# Mutating a nanobody against a putative quinol monooxygenase

Target, a putative quinol monooxygenase from Undibacterium arcticum: MNKFVLLVEFQVKPDDLTQFMDLVNANAHASVADEPGCLQFDVMQTLDDPCKVVLYEVYASENAFKEHMAMPHTQSFLAAGKPLVSGQKGLPMSRKAAPPIKHG

Starting nanobody binder, numbered sequentially along its chain: EVQLVESGGGVVQPGGSLRLSCVASRIISSLNVMAWYRQTPGNQRDWLATIFGDGDTFYADSVKGRFTVSRDNAKNTVYLQMNSLRPEDTALYYCRDPLGDYWGQGTLVTVSS

In silico complex, binder last:
Amino acid sequence: MNKFVLLVEFQVKPDDLTQFMDLVNANAHASVADEPGCLQFDVMQTLDDPCKVVLYEVYASENAFKEHMAMPHTQSFLAAGKPLVSGQKGLPMSRKAAPPIKHG
Amino acid sequence: EVQLVESGGGVVQPGGSLRLSCVASRIISSLNVMAWYRQTPGNQRDWLATIFGDGDTFYADSVKGRFTVSRDNAKNTVYLQMNSLRPEDTALYYCRDPLGDYWGQGTLVTVSS
Repeated sequence: MNKFVLLVEFQVKPDDLTQFMDLVNANAHASVADEPGCLQFDVMQTLDDPCKVVLYEVYASENAFKEHMAMPHTQSFLAAGKPLVSGQKGLPMSRKAAPPIKHG
Repeated sequence: EVQLVESGGGVVQPGGSLRLSCVASRIISSLNVMAWYRQTPGNQRDWLATIFGDGDTFYADSVKGRFTVSRDNAKNTVYLQMNSLRPEDTALYYCRDPLGDYWGQGTLVTVSS
């Protein structure tokens, strides 16, 4: 079954980066902990621009993603994070292939 | 660049109804998700409702049962039907794409006797 994947890019205002990272990390942890349908929520910074923050989110289904969007922790993050960014872009996708993950 | 225009705000008595509209200048994304928020002076912006392109809807507990979000994809329009309005619903109402940069200017709703 294809998982629902969301890639989100934020351009964070430089003076607000620390506050934004605190907010997004809290949301990432709450999402994985409190949502059975949130399978993965990675928070990344690009190597050449630490103010460009990228989220890689994996949900069990599109309905699981819709439930994520209805969670209080998600909406709190979106409201509080909005003033801290100068740009945001989301790219929803269907995961078509997932070769087996190697364990170290 | 996509523009969002809210309209339909006004002054209404407690217990009254209003319907807000949010018109997008063009199709925004493959999910075509839109959300309604409101803000009072000096306070945080509160999420109210979300509607997805397929029509699925979600509501904050504070408005569940009183507010209904709907859409007309042919007109690139999302609506917020507000019933049983109370003075605490007085606010500036916004629509936006929560996954992107698309903005509305807001429409003012005043509920007063």

All structures and binding outcomes here are computed predictions rather than experimental measurements.

1. What are Asp54Glu, Leu99Gly and Asp101Glu likely to do to binding? Prediction: Likely diminish it greatly. In the starting binder, Asp54 in CDR2 forms a salt bridge with target Lys66. In CDR3, Leu99 packs against target Phe65, and Asp101 hydrogen-bonds to the backbone of target Gln88. Glycine removes a hydrophobic side chain and the glutamates lengthen the acidic ones, but with no reliable pose the cause stays open. The starting binder remains the working design.

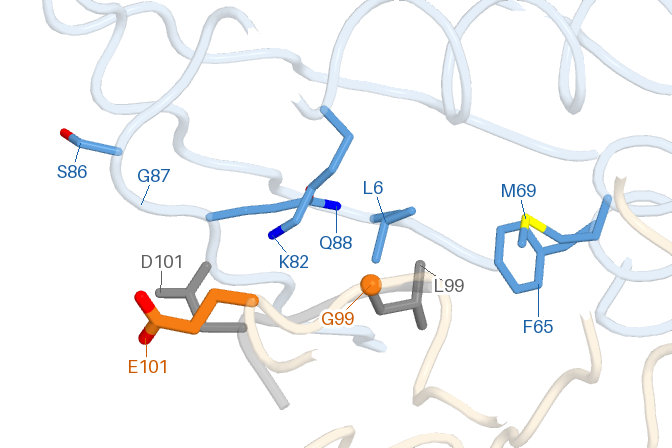
Asp101Glu and Leu99Gly, overlaid on the earlier pose near target Phe65 and Gln88, with old side chains gray, new ones orange and target residues blue. Dashes in these pictures mark polar contacts in a single prediction; the text goes by what most predictions agree on, which may be fewer bonds.

2. If the binder carried Leu31Met, Leu99Tyr and Asp101His, would its binding get stronger? Prediction: No, it would weaken sharply instead. The original Leu31 in CDR1 lies against a hydrophobic patch of target Phe4, Phe65 and Pro92. Bulky rings at binder positions 99 and 101 might crowd the neighboring strand, although the variant cannot be placed confidently enough to tell.

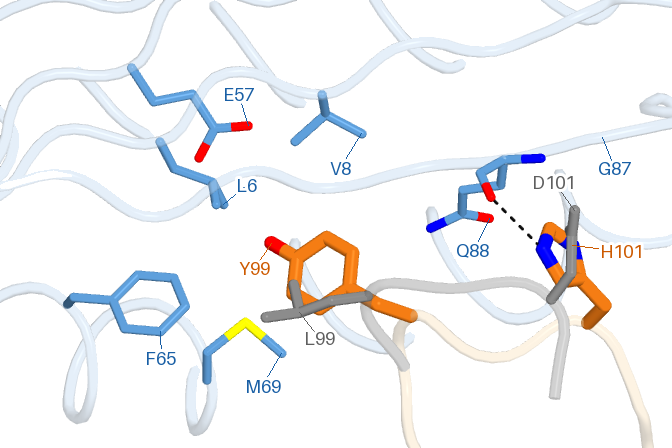
Leu99Tyr and Asp101His with target Leu6, Phe65, Met69 and Gln88.

3. Are Leu31Glu and Thr50Val positive, negative or null for affinity? Prediction: Null, most likely. Glu31 gives up leucine's hydrophobic contacts, and position 50 in CDR2 loses a faint touch on target Gln75. Meanwhile, binder Arg96 gains a hydrogen bond to the backbone of target Leu78, and binder Leu99 reaches target Met69. These gains may offset the losses. The working design is unchanged.

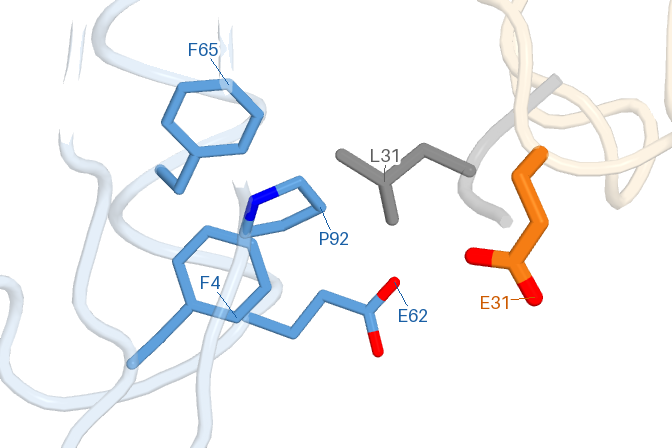
Leu31Glu beside target Phe4, Glu62, Phe65 and Pro92.

4. If Asp54Gln and Asp101Gln went into the binder, would the complex be more or less stable? Prediction: Much less stable. Neutralizing position 54 removes a likely repulsion from target Glu62, but also rules out the salt bridge with target Lys66. Gln101 may fit against target Gly87 and Gln88 less well than the shorter aspartate. No dependable pose emerges to separate these possibilities.

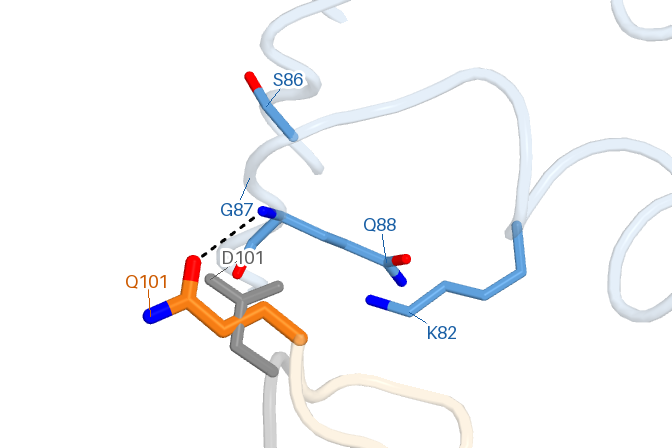
Asp101Gln near target Lys82, Gly87 and Gln88.

5. Might a variant with Phe58Leu, Pro98Tyr, Leu99Val and Asp101Ser be expected to bind more poorly? Prediction: Yes, poorer binding is expected. In the working design, Phe58 in CDR2 rests on target Lys66 and Ala70, while Pro98 in CDR3 packs against target Met69. Three side chains shrink and the loop loses a rigid proline, but the pose is too uncertain to show which change matters.

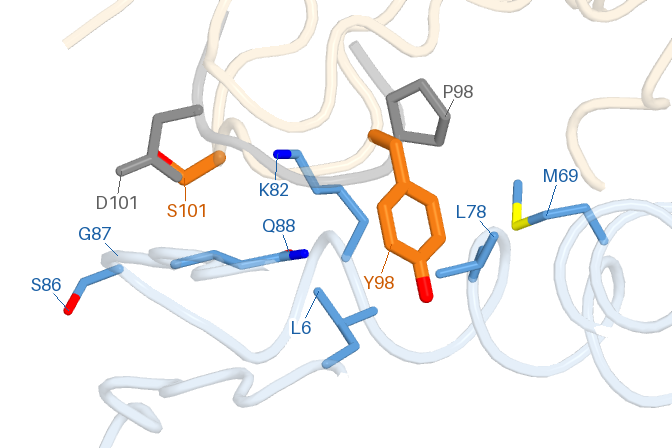
Pro98Tyr and Asp101Ser among target Met69, Leu78, Lys82 and Gln88.

6. What are Phe58Lys and Arg96Asp likely to do to binding? Prediction: Likely enhance it greatly. Lys58 keeps phenylalanine's packing on target Lys66 and Ala70 and adds a salt bridge to target Glu67. In CDR3, Arg96 holds a positive charge close to target Lys82, whereas Asp96 forms a salt bridge with it. Better charge matching plausibly outweighs the loss of binder Asp101's hydrogen bond to target Gln88, though neither mutation is tested alone. Both enter the working design.

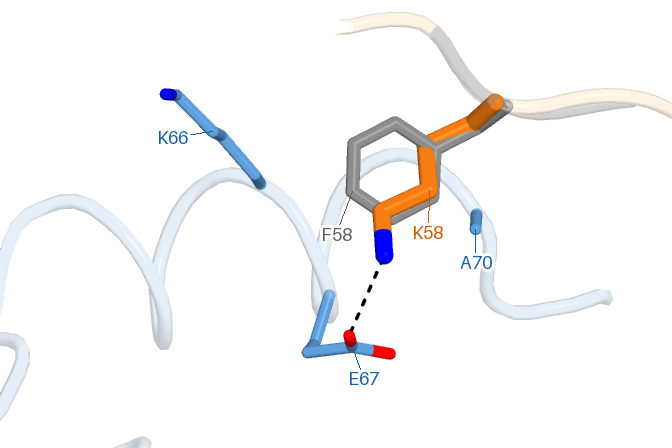
Phe58Lys with target Lys66, Glu67 and Ala70.

7. If the binder carried Asp54Ile, Asp56Glu and Pro98Tyr, would its binding get stronger? Prediction: No, it would weaken instead. Both CDR2 aspartates pair with target Lys66, and neither replacement holds a steady contact. The binder adopts a different pose, with Tyr98 packed among target Leu6, Val8, Phe65, Met69, Leu78 and Gln88 and hydrogen-bonded to target Glu57. Even this well-surrounded ring apparently fails to make up for what is lost.

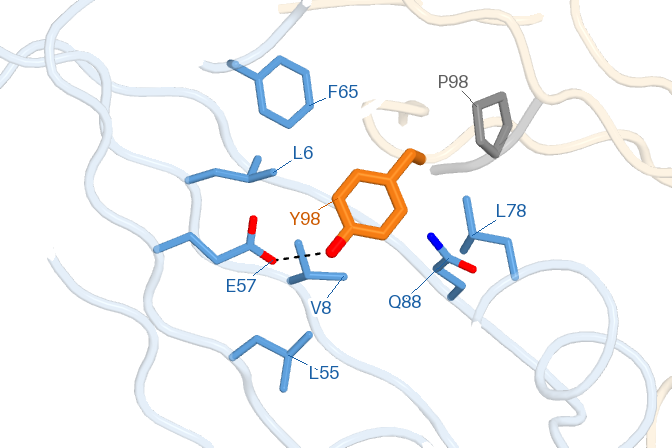
Pro98Tyr among target Leu6, Val8, Glu57, Phe65 and Leu78.

8. Are Leu31Phe, Pro98Val, Gly100Asn and Asp101Gly positive, negative or null for affinity? Prediction: Positive, most likely. Val98 preserves proline's packing on target Met69 and its backbone hydrogen bond to target Gln88. Phe31 and Gly101 touch the target less than their predecessors, and Asn100 only grazes it. The gains appear elsewhere: binder Val33 meets target Phe65, while binder Leu99 reaches target Pro92 and adds a backbone hydrogen bond to target Gln88. The loops may simply settle better. All four mutations join the working design.

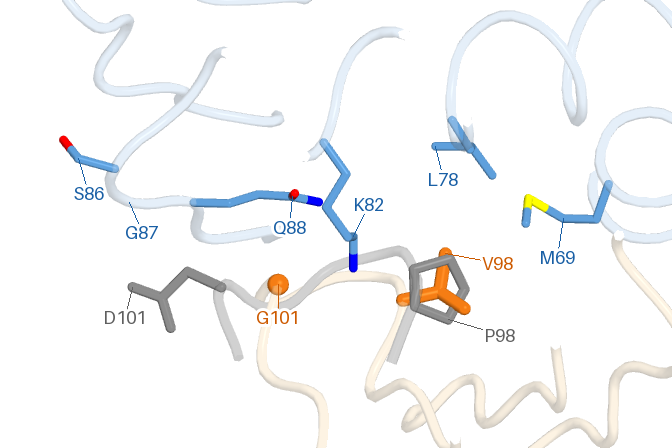
Pro98Val and Asp101Gly near target Met69, Leu78, Lys82 and Gln88.

9. If Lys58Tyr and Asn100Leu went into the binder, would the complex be more or less stable? Prediction: Less stable. Tyr58 still packs on target Lys66 and Ala70 but cannot form lysine's salt bridge with target Glu67. Leu100, like asparagine, only brushes the target strand. The missing charge pair is the likelier explanation, so the working design keeps its lysine.

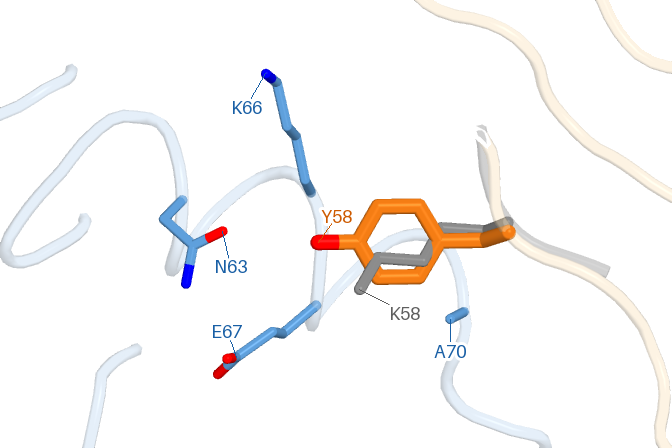
Lys58Tyr beside target Lys66, Glu67 and Ala70.

10. Might a variant with Val33Tyr, Asp56Tyr, Val98Ser and Asn100Ile be expected to bind more poorly? Prediction: Yes, much poorer binding is expected. Tyr33 in CDR1 extends its packing from target Phe65 to Met69, but Ser98 loses valine's contact with that methionine. Tyr56 touches target Lys66 without a salt bridge, and Ile100 contributes little. Binder Leu99 also loses its packing on target Leu6 and its backbone hydrogen bonds to target Gln88 and Gly90, suggesting that CDR3 is dislodged.

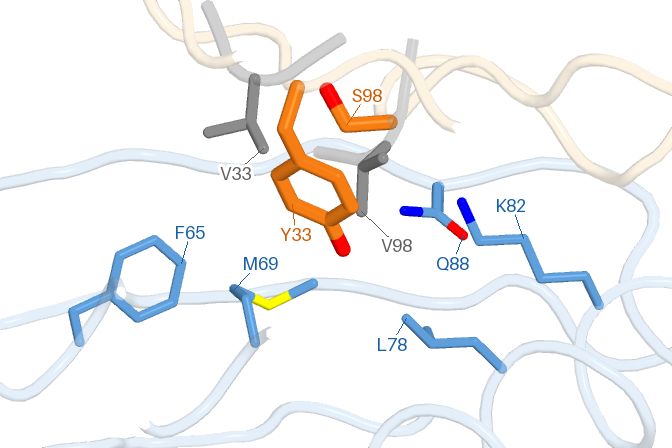
Val33Tyr and Val98Ser with target Phe65, Met69, Leu78 and Gln88.

11. What are Phe31Pro, Val98Arg, Asn100Trp and Gly101Asp likely to do to binding? Prediction: Likely diminish it greatly. Each new residue packs more than the old: Pro31 on target Phe4 and Pro92, Arg98 on target Leu78 as well as Met69, Trp100 on target Lys89, and Asp101 on target Gly87 and Gln88. However, binder Phe52 and Lys58 lose some helix contacts, and binder Leu99 loses its hydrogen bond to target Gln88. Placing arginine's charge among hydrophobic residues may also be costly.

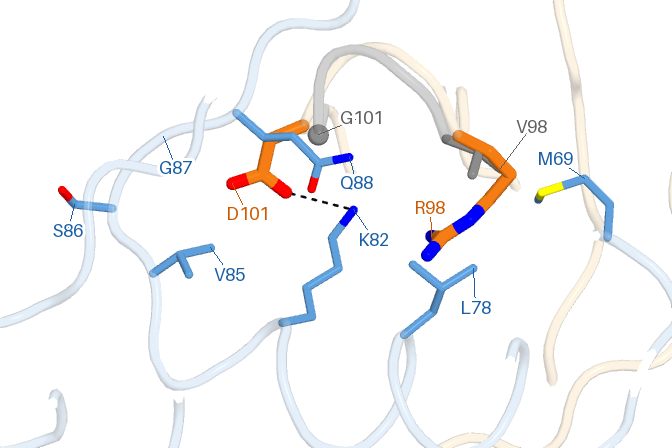
Val98Arg and Gly101Asp near target Met69, Leu78, Lys82 and Gln88.

12. If the binder carried Phe31Met, Asp54Glu, Lys58His and Leu99Glu, would its binding get stronger? Prediction: No, it would weaken severely instead. The variant has no trustworthy pose, so only general chemistry offers clues. Glu99 puts a charge where leucine packs against target Leu6 and Pro92, and the mostly neutral His58 is a poor substitute for lysine opposite target Glu67.

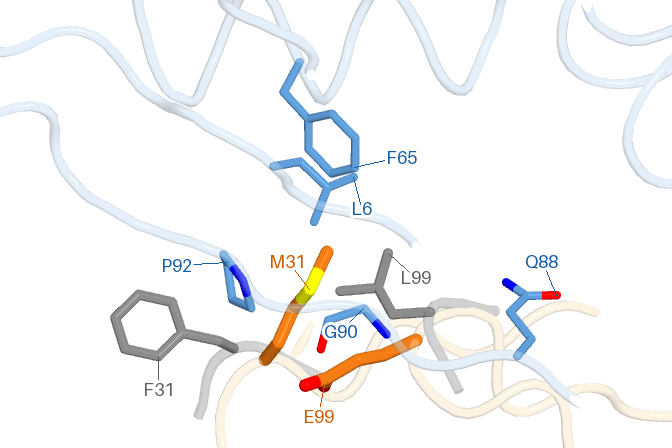
Leu99Glu and Phe31Met with target Leu6, Phe65, Gly90 and Pro92.

13. Are Asp54Asn, Asp56Asn, Lys58Arg and Asn100Ser positive, negative or null for affinity? Prediction: Strongly negative, most likely. The pose changes, and the CDR2 salt bridges to target Lys66 and Glu67 disappear. Asn54 only skims target Gln75, Asn56 has no lasting contact, and Arg58 lands on target Ala79. Ser100 gains a backbone hydrogen bond to target Gly90. Asparagine mimics aspartate's shape, so the result suggests that charge helps hold CDR2 in place.

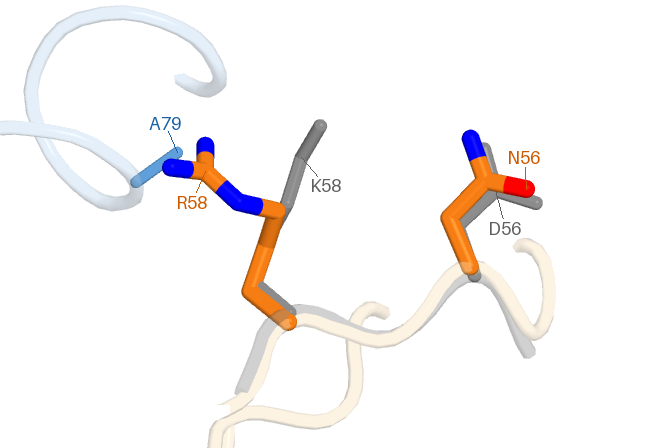
Lys58Arg and Asp56Asn with target Ala79, the old binder superimposed on the new pose.

14. If Phe52Tyr, Asp54Ile, Leu99Phe and Asn100Gln went into the binder, would the complex be more or less stable? Prediction: Far less stable. Tyr52 in CDR2 gains a hydrogen bond to the backbone of target Lys66 but leaves target Phe65, as does binder Val33. Ile54 forfeits the salt bridge. Phe99 packs more widely than leucine yet lacks its hydrogen bond to target Gln88, and Gln100 changes little. The added contacts seem not to replace the original ones.

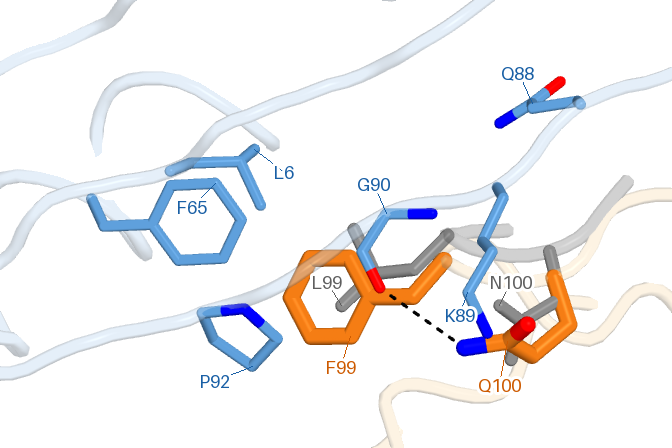
Leu99Phe and Asn100Gln along target Leu6, Phe65, Gln88, Gly90 and Pro92.

15. Might a variant with Phe31Ala, Phe52Tyr, Asp54Glu and Gly101Asn be expected to bind more poorly? Prediction: Yes, far poorer binding is expected. Glu54 keeps the salt bridge with target Lys66, and Asn101 packs on target Lys82 and Gln88. But Ala31 makes no steady contact, Tyr52 loses target Phe65 and Met69, and binder Val33 again leaves target Phe65. Thinner hydrophobic packing is a plausible cause.

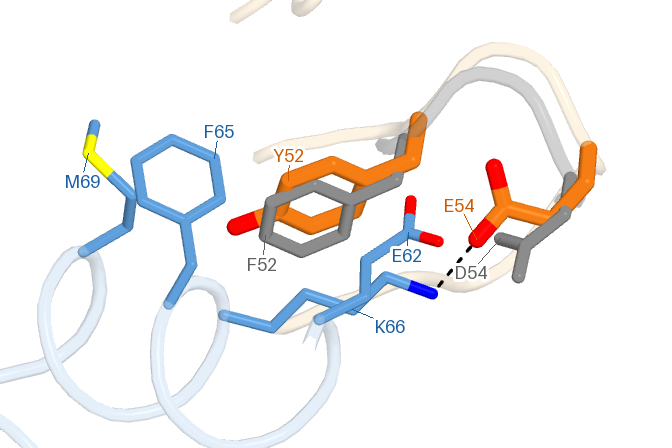
Phe52Tyr and Asp54Glu beside target Glu62, Phe65, Lys66 and Met69.

16. What are Ser29Gly, Ser30Arg and Asn32Ser likely to do to binding? Prediction: Likely enhance it. None of these CDR1 positions has a steady target contact in the working design. Arg30 now forms a salt bridge with target Glu62, and binder Phe31 gains packing on target Phe4 and Glu62. Gly29 and Ser32 remain out of contact but may help reshape the loop. All three are kept.

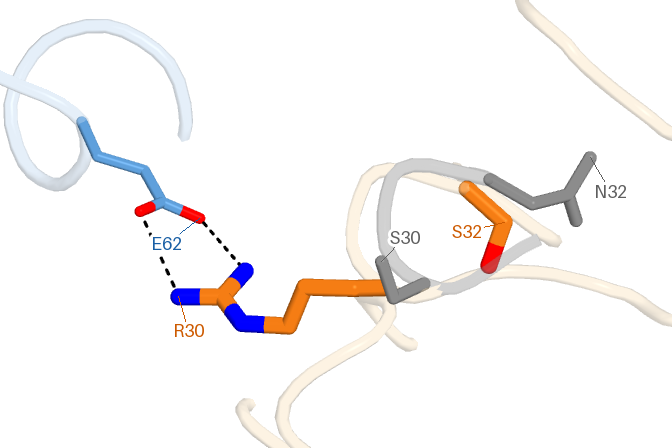
Ser30Arg and Asn32Ser with target Glu62.

The best design overall combines the mutations of rounds 6, 8 and 16. It has a confidently modelled interface and is predicted to bind far better than the starting binder.

Final sequence: EVQLVESGGGVVQPGGSLRLSCVASRIIGRFSVMAWYRQTPGNQRDWLATIFGDGDTKYADSVKGRFTVSRDNAKNTVYLQMNSLRPEDTALYYCDDVLNGYWGQGTLVTVSS

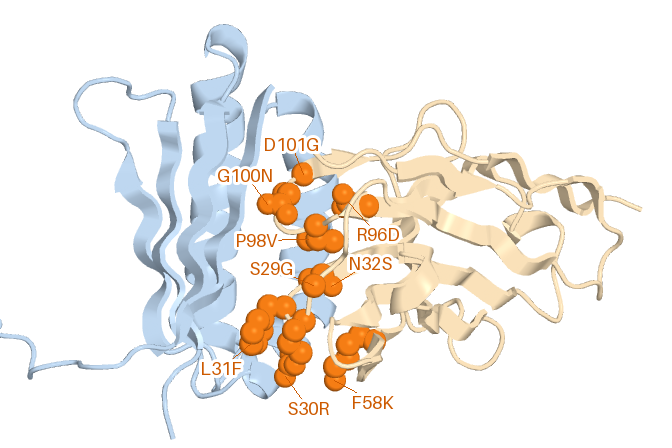
The final complex, with the target pale blue, the binder pale orange and side chains that differ from the start as orange spheres.

For this target, the predictions favor matching the charges on its helices. Binder Arg30 pairs with target Glu62, Asp54 and Asp56 with target Lys66, Lys58 with target Glu67, and Asp96 with target Lys82. They also favor hydrophobic side chains in all three loops: binder Phe31 on target Phe4 and Pro92, Val33 on target Phe65, Phe52 on target Met69, Val98 on target Leu78, and Leu99 on target Leu6 and Pro92.

Binder Val98 and Leu99 also hold the target strand through backbone hydrogen bonds at Gln88 and Gly90, while the backbone of binder Gly101 bonds to target Lys82. In the binder's framework, Tyr37 hydrogen-bonds to target Gln75, Trp47 packs on target Ala70 and Gln75, and Trp103 rests on target Lys82.

The predictions argue against replacing binder Phe52, Asp54, Asp56, Lys58 or Leu99, putting a large or polar residue at 98, or facing target Lys82 with a positive charge. Because every round changes several residues, these single-position preferences are inferences. Across the rounds, extra packing is no guarantee of better predicted binding when salt bridges or backbone hydrogen bonds are lost with it.